The target is bacterial holo-[acyl-carrier-protein] synthase.

Target sequence: MRVKCGVDIIEISRVQKSIDNLGVSFLNKIFTEKEIEYCEKKGKSRYEHYAARFAVKEAVFKAISKTLEDKYSISWKNIETTNDEQGRPRVEITNINNNIIEDIDISISHCKEYAIANAVVVLNN

Starting minibinder: SEELIKELKELIEELKKSEKEIGKVSPEGARFARKIIKAYDEGDLKKMLLNSFRLDDILERYGKRGKRFQRLIRRLDRTAIKIYMLIKN

Co-folded model of the target and the binder:
Amino acid sequence: MRVKCGVDIIEISRVQKSIDNLGVSFLNKIFTEKEIEYCEKKGKSRYEHYAARFAVKEAVFKAISKTLEDKYSISWKNIETTNDEQGRPRVEITNINNNIIEDIDISISHCKEYAIANAVVVLNN
Amino acid sequence: SEELIKELKELIEELKKSEKEIGKVSPEGARFARKIIKAYDEGDLKKMLLNSFRLDDILERYGKRGKRFQRLIRRLDRTAIKIYMLIKN
Repeated sequence: MRVKCGVDIIEISRVQKSIDNLGVSFLNKIFTEKEIEYCEKKGKSRYEHYAARFAVKEAVFKAISKTLEDKYSISWKNIETTNDEQGRPRVEITNINNNIIEDIDISISHCKEYAIANAVVVLNN
Repeated sequence: SEELIKELKELIEELKKSEKEIGKVSPEGARFARKIIKAYDEGDLKKMLLNSFRLDDILERYGKRGKRFQRLIRRLDRTAIKIYMLIKN
């Protein structure tokens, strides 16, 4: 059993400015439709939630090796944050061999200026 | 950071080496590879990013033949986006 961790912290304003400057091309490249729908429902608070989802993707990228990223052509949208019925964040990774990752969990926190995400990945072998 | 800038440079060099092979799959793809390289040389991160998003979309149309080059472009996109966020805002 091998456990890998990744963490990312990001200024919410940087994510907002990237969305504003690069527009829909950035949104559609980074975020899934489900992620966009969730974030847009937050209205004025949406950028905190975009930043959190971006931080999750980065935390997951850091937890998995570059070799896995290269082998499976993992993109931003292949790491999707959703929320369960109780509002808890969950992550799914696609475009990867299912038997490589035994389990994955995430934690998200944010304040006025920052979003942070942690990912814990349990690898088979 | 300096590590990201170094990584981007290495990815651009790899793209330069791949341009001819990309052209064998997609002449339009090679054109956008050249646009990415030109934008990098000019220091225009926004133009580089937008062209790289487009190249990824172009290569998707070619299935397995494009997939090898998509891995390179997706690493480039990831690195460049992080630099863009650190430098531009």

Every structure and binding effect below is a computed prediction, not a measurement.

The first mutant combines R71Y and R74S on the binder's fourth helix, where R71 rests against target D70 and R74 hydrogen bonds to the backbone of target S73. If this pair is tested, it is expected to come out ahead of the starting design. Both new residues touch target Y72, and S74 also hydrogen bonds to its backbone. Further along, binder L86 reaches target I10, and binder N89 hydrogen bonds to target R14 and S18. The helix may be better seated, though neither mutation can be credited alone. Both are carried forward.

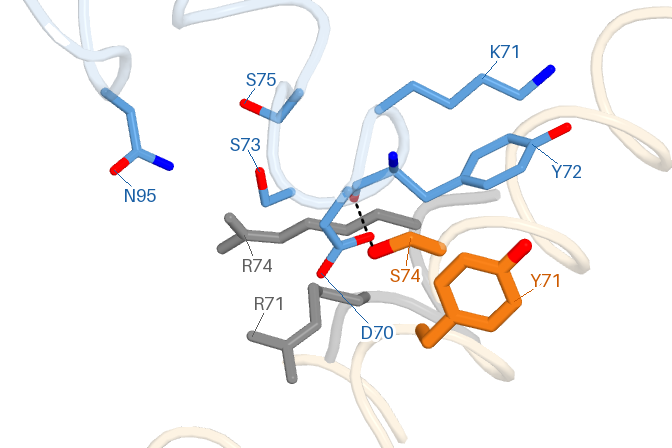
R71Y and R74S near target D70, Y72 and S73, with old side chains in gray, new ones in orange and target residues in blue. In every panel, a dashed line is a polar contact in that particular model; some don't hold up in repeat predictions, and the text doesn't count them.

Next come F53N and K88R. Binder F53, on helix 3, lies against target S25 and K29, while K88 sits in a loop with no lasting partner. Carrying these mutations, the modelled complex appears less stable than the best design so far. N53 hydrogen bonds to target K29 and R88 only grazes target R14. Binder D56 loses its salt bridge to K29, and binder L50 leaves target L22. A small amide probably cannot replace the ring's nonpolar surface.

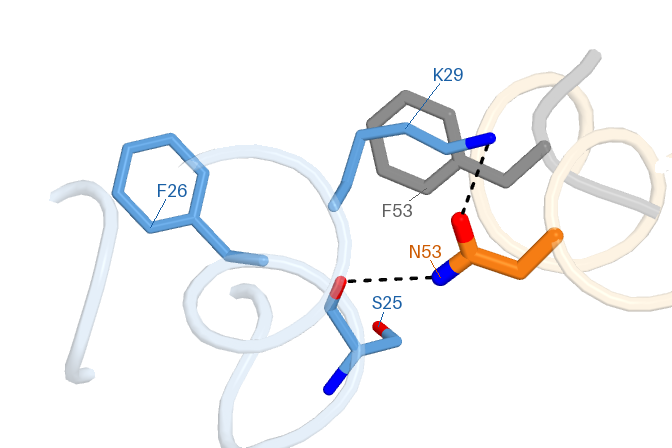
F53N beside target S25, F26 and K29.

F53N is then paired with S74R, replacing the serine that touches target Y72 and bonds to its backbone. The prediction flags a possible large loss of affinity. The changes around N53 recur, R74 only brushes target Y72, S73 and N95, and binder Y71 moves from target Y72 to S73. Weakening two patches at once may explain the larger drop.

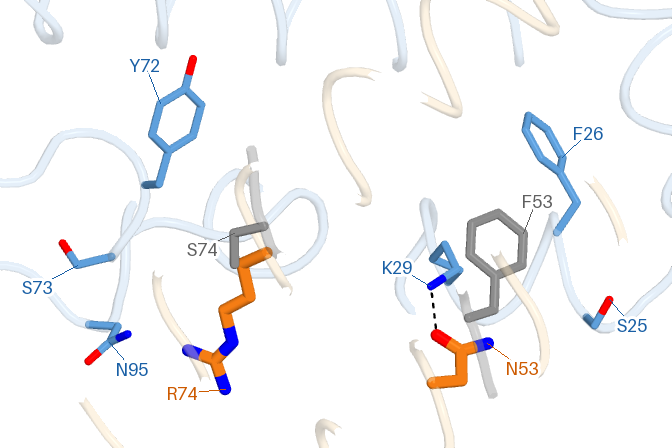
F53N and S74R with target S25, K29, Y72 and S73.

K46L and R75Q alter helices 3 and 4. Binder K46 hydrogen bonds to the backbone of target N21 and leans on target L22, while binder R75 touches target Y72. This form is predicted to grip the target less tightly than the best design so far. L46 touches N21 and L22, but its side chain cannot donate a hydrogen bond. Q75 stays on Y72, although binder Y71 and R78 lose that ring. Either loss could contribute.

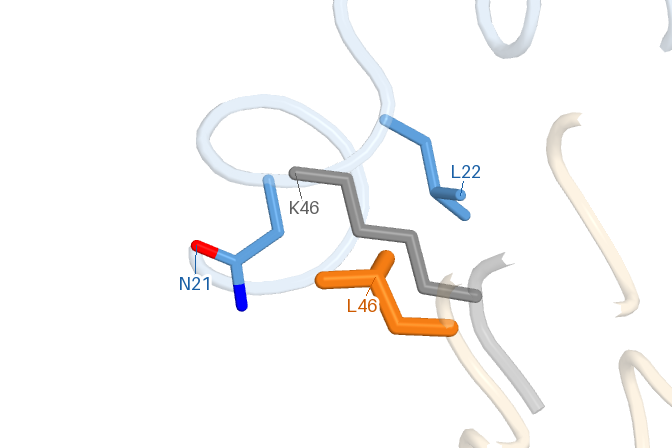
K46L next to target N21 and L22.

R78E, I81M and Y84L all fall on helix 4. R78 forms a salt bridge with target E58 and lies among target F61, Y72 and W76. I81 touches W76, and Y84 covers target S18 and L22 while hydrogen bonding to target N21. With these mutations, the modelled complex seems far more loosely bound. The binder cannot be placed reliably, so there are no new contacts to interpret. Repulsion between binder E78 and target E58 is plausible, but the other mutations could matter too.

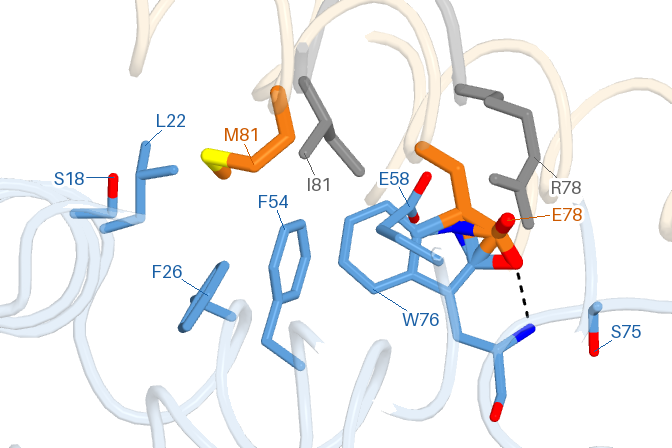
R78E and I81M with target F26, F54, E58 and W76.

Another mutant carries K46G, R75S and M85F. K46 engages target N21 and L22, R75 meets target Y72, and M85, near the end of helix 4, nestles against target I10, F26 and F54. Where these mutations are made, predicted affinity falls steeply. G46 hardly reaches L22, and S75 keeps Y72. F85 retains the methionine's partners and adds target R14, V15 and S18, but binder L86 loses I10 and binder N89 loses its bond to R14. The rigid ring may displace its neighbours, and glycine both removes the bond to N21 and tends to destabilize helices.

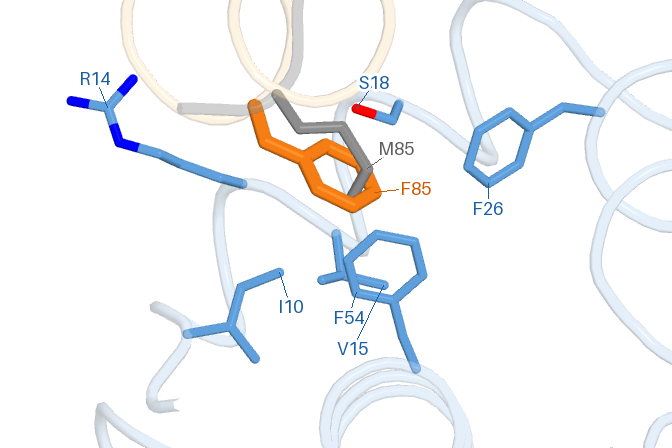
M85F among target I10, V15, F26 and F54.

I81S and M85Y change the isoleucine on target W76 and the methionine on target I10, F26 and F54. If tested, this mutant is expected to finish far behind the best design so far. S81 still touches W76. Y85 hydrogen bonds to the backbone of target E11 but gives up F26, and binder D57 replaces D77 as a salt bridge partner of target K29. The likely cost is putting hydroxyls into a greasy patch while shrinking position 81.

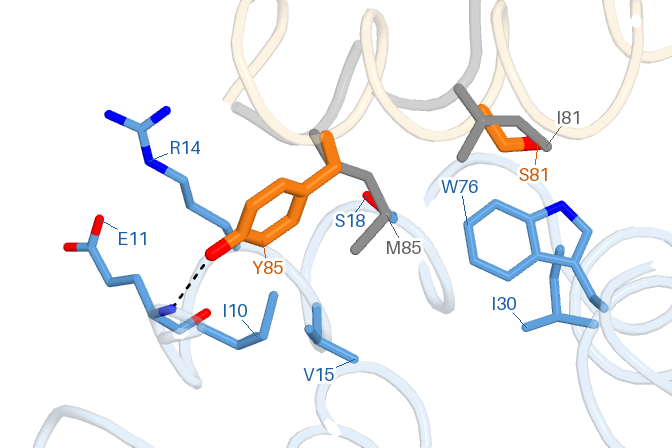
I81S and M85Y with target I10, E11, R14 and W76.

R78F and K88Y replace the arginine that spans target E58, F61, Y72 and W76, along with the unengaged loop lysine. Carrying both, the computed complex appears about as stable as the best design so far, which stays in place. F78 loses the salt bridge but keeps the aromatic neighbours, and Y88 finds no regular partner. This suggests that good contact with the target's rings can make up for the missing charge.

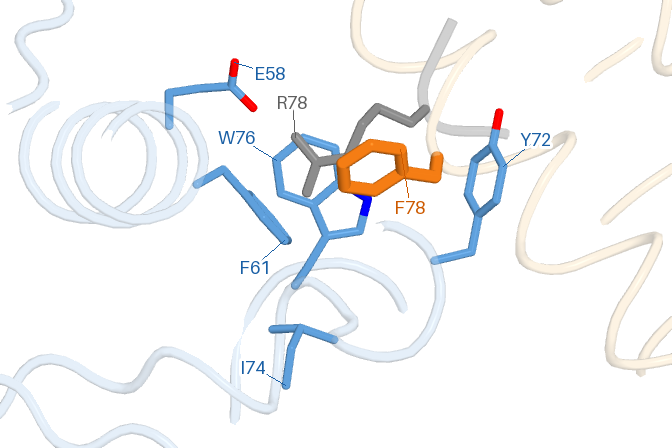
R78F with target E58, F61, Y72 and W76.

Now take R78I, Y84L and I87E. Besides that same arginine, these replace the tyrosine on target S18, N21 and L22, and a helix 4 isoleucine that skims target R14. The predicted flag here is a possible major drop in affinity. The binder shifts: I78 meets target I30, F54 and W76, L84 only grazes R14, and E87 makes a backbone hydrogen bond to R14. Binder K46 also lets go of N21 and L22. The shorter side chains at 78 and 84 may be unable to hold the original placement.

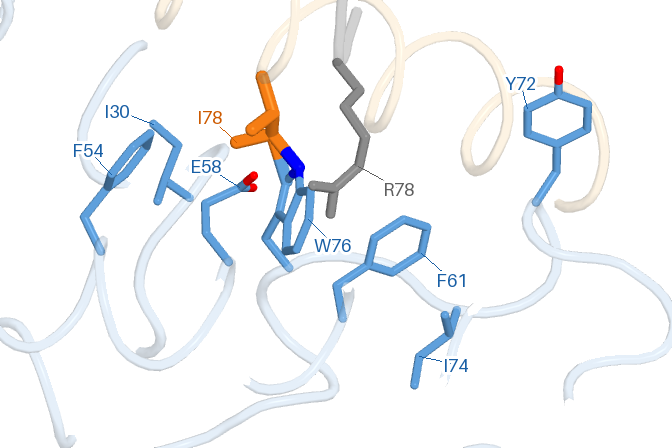
R78I with target I30, F54, E58 and W76.

M48L, D77S and I81L come next. M48, on helix 3, has no persistent target contact, while on helix 4 D77 pairs with target K29 and I81 touches target W76. This form is predicted to grip the target more tightly, and it becomes the best design so far. L81 reaches target F26 and F54 as well as W76, and binder S77 and F53 also settle against W76. Binder D57 picks up a salt bridge to K29, and L48 stays out of the interface. Leucine's shape probably suits the aromatic cluster, and a small neutral residue may sit more comfortably beside tryptophan than a carboxylate does.

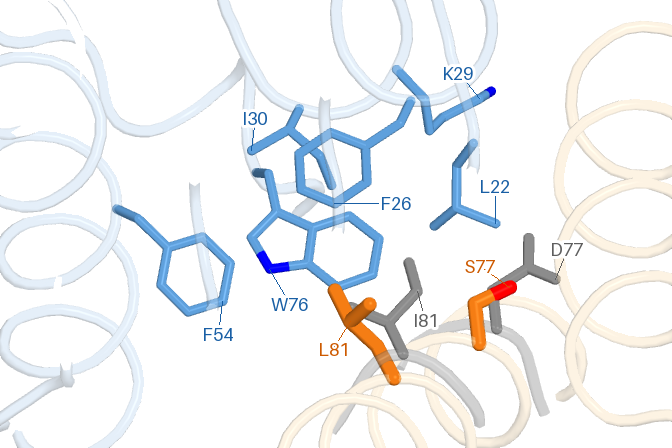
D77S and I81L with target F26, K29, F54 and W76.

On that background, Q70S, R78K and Y84N alter helix 4. Q70 brushes target S73, and Y84 covers target S18 and L22. R78 engages target E58, F61 and W76 and the backbone of target I74. With these mutations, the predicted complex seems much more loosely bound. K78 keeps W76 and I74 and touches target Y72, but loses E58 and F61. N84 trades the ring's contacts for a hydrogen bond to S18, and S70 has no stable partner. Positive charge alone may be insufficient at 78, although losing the ring at 84 could matter as much.

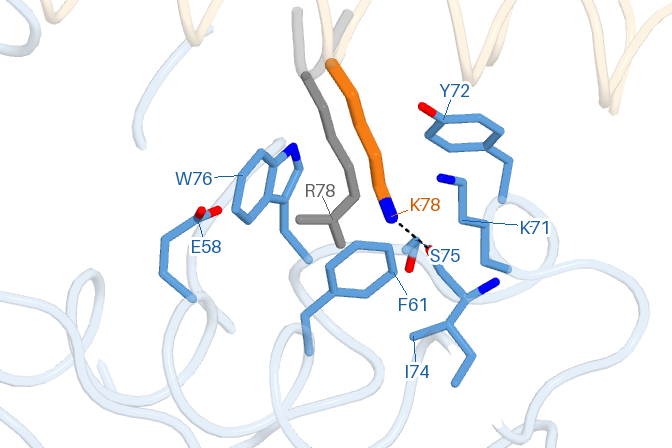
R78K near target E58, F61, I74 and W76.

S74R and Y84F replace a serine that now only skims target S73 and I74, and the tyrosine on target S18 and L22. Where both are made, computed affinity climbs, so both are kept. R74 hydrogen bonds to the backbones of target Y72 and S73 and lies along target Y72 and S75. Binder R75 and R78 regain Y72. F84 keeps the tyrosine's partners, suggesting that the hydroxyl is dispensable. Arginine at 74 made only glancing contacts in the earlier F53N mutant, so its value seems to depend on its surroundings.

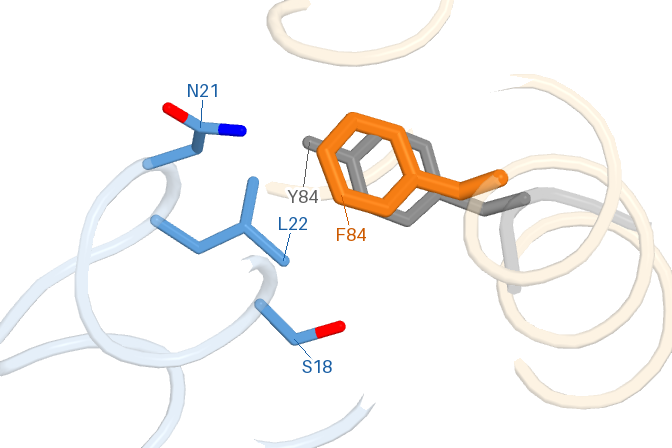
Y84F beside target S18, N21 and L22.

L15I, Y40F and K64R sit on binder helices 1, 2 and 4, at positions with no sustained target contact. If tested, they are expected to come out about level with the best design so far. The new residues also stay clear of the target, though binder R78 gains a hydrogen bond to the backbone of target I74. These conservative swaps are probably too remote to matter much, and they are not kept.

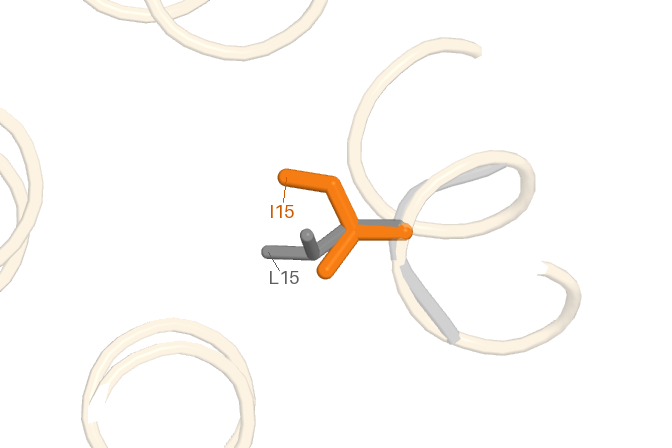
L15I, with no target residue close enough to be drawn.

K46Y and R78I replace the lysine on target N21 and L22 and the arginine on target E58, F61, Y72 and W76. Carrying this pair, the modelled complex appears far less stable. Y46 preserves the lysine's contacts, whereas I78 loses E58 and F61. Binder R74 also comes off Y72, and binder F53 off W76. Position 78 is the likelier cause, since a short, branched side chain seems unable to span that site.

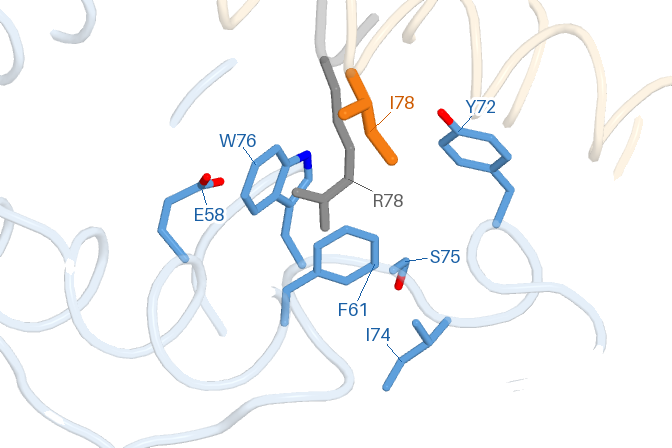
R78I with target E58, F61, Y72 and W76.

D56N, L81I and I87L change the helix 3 aspartate paired with target K29, the leucine on target F26, F54 and W76, and the isoleucine grazing target R14. The prediction flags a possible large affinity loss. N56 holds K29 by a hydrogen bond in place of the salt bridge, I81 no longer reaches F26, and L87 makes a backbone hydrogen bond to target K17. Binder F53 and S77 both lose W76. Weaker charge pairing and a poorer fit against the aromatics probably outweigh a new salt bridge from binder K82 to target E58.

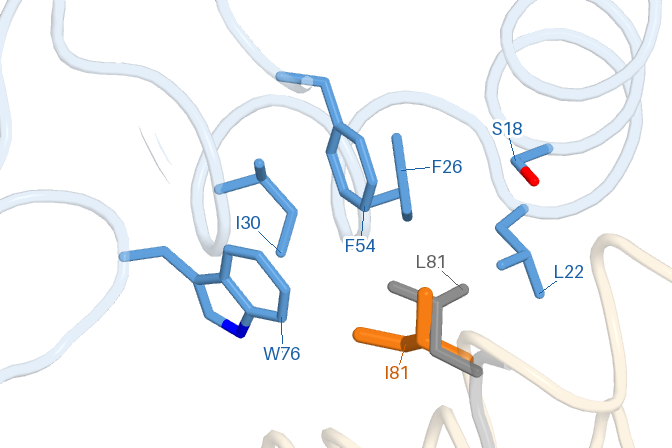
L81I among target F26, F54 and W76.

L49Y and S77D replace a helix 3 leucine that hardly reaches target L22 and the serine against target W76. This form is predicted to grip the target far less tightly than the best design so far. Y49 rests on L22 and D77 pairs with target K29, but neither D77 nor binder F53 touches W76, and binder L50 loses L22. The salt bridge may not repay uncovering the tryptophan, and the tyrosine may crowd its neighbour.

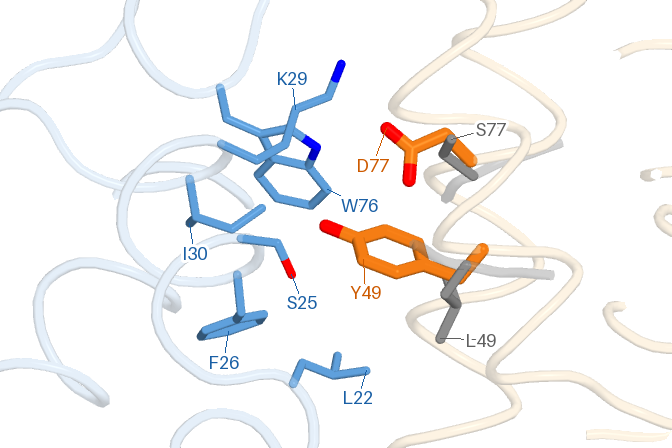
L49Y and S77D with target L22, K29 and W76.

The best design overall carries M48L, R71Y, D77S, I81L and Y84F, with position 74 back at its starting arginine. It is predicted to bind far better than the start, and its interface is modelled with confidence.

Final sequence: SEELIKELKELIEELKKSEKEIGKVSPEGARFARKIIKAYDEGDLKKLLLNSFRLDDILERYGKRGKRFQYLIRRLSRTALKIFMLIKN

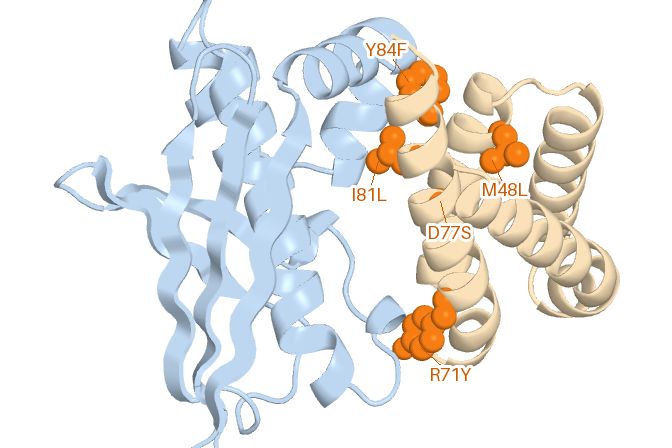
The whole final complex, with the target in pale blue, the binder in pale orange and side chains that differ from the start as orange spheres.

Since the mutations always come in groups, the preferences at single positions are inferences. The predictions favor a fourth helix that covers the target's hydrophobic surface: leucine at 81 against target F26, F54 and W76, flexible methionine at 85 against target I10, F26 and F54, an aromatic ring at 84 over target S18 and L22, and a small neutral residue at 77 beside W76. Position 78 does best with a side chain that reaches target F61, either arginine, which also pairs with target E58, or phenylalanine. Binder Y71 and, in this setting, R74 hold the stretch around target Y72 and S73.

On helix 3, the predictions favor phenylalanine at 53 against target F26, K29 and W76, aspartates at 56 and 57 for K29, and a hydrogen bond donor at 46 for the backbone of target N21. They disfavor glutamate, isoleucine or lysine at 78, nonaromatic residues at 53 and 84, serine or isoleucine at 81, rings at 85, and trading contact with target W76 for an extra salt bridge.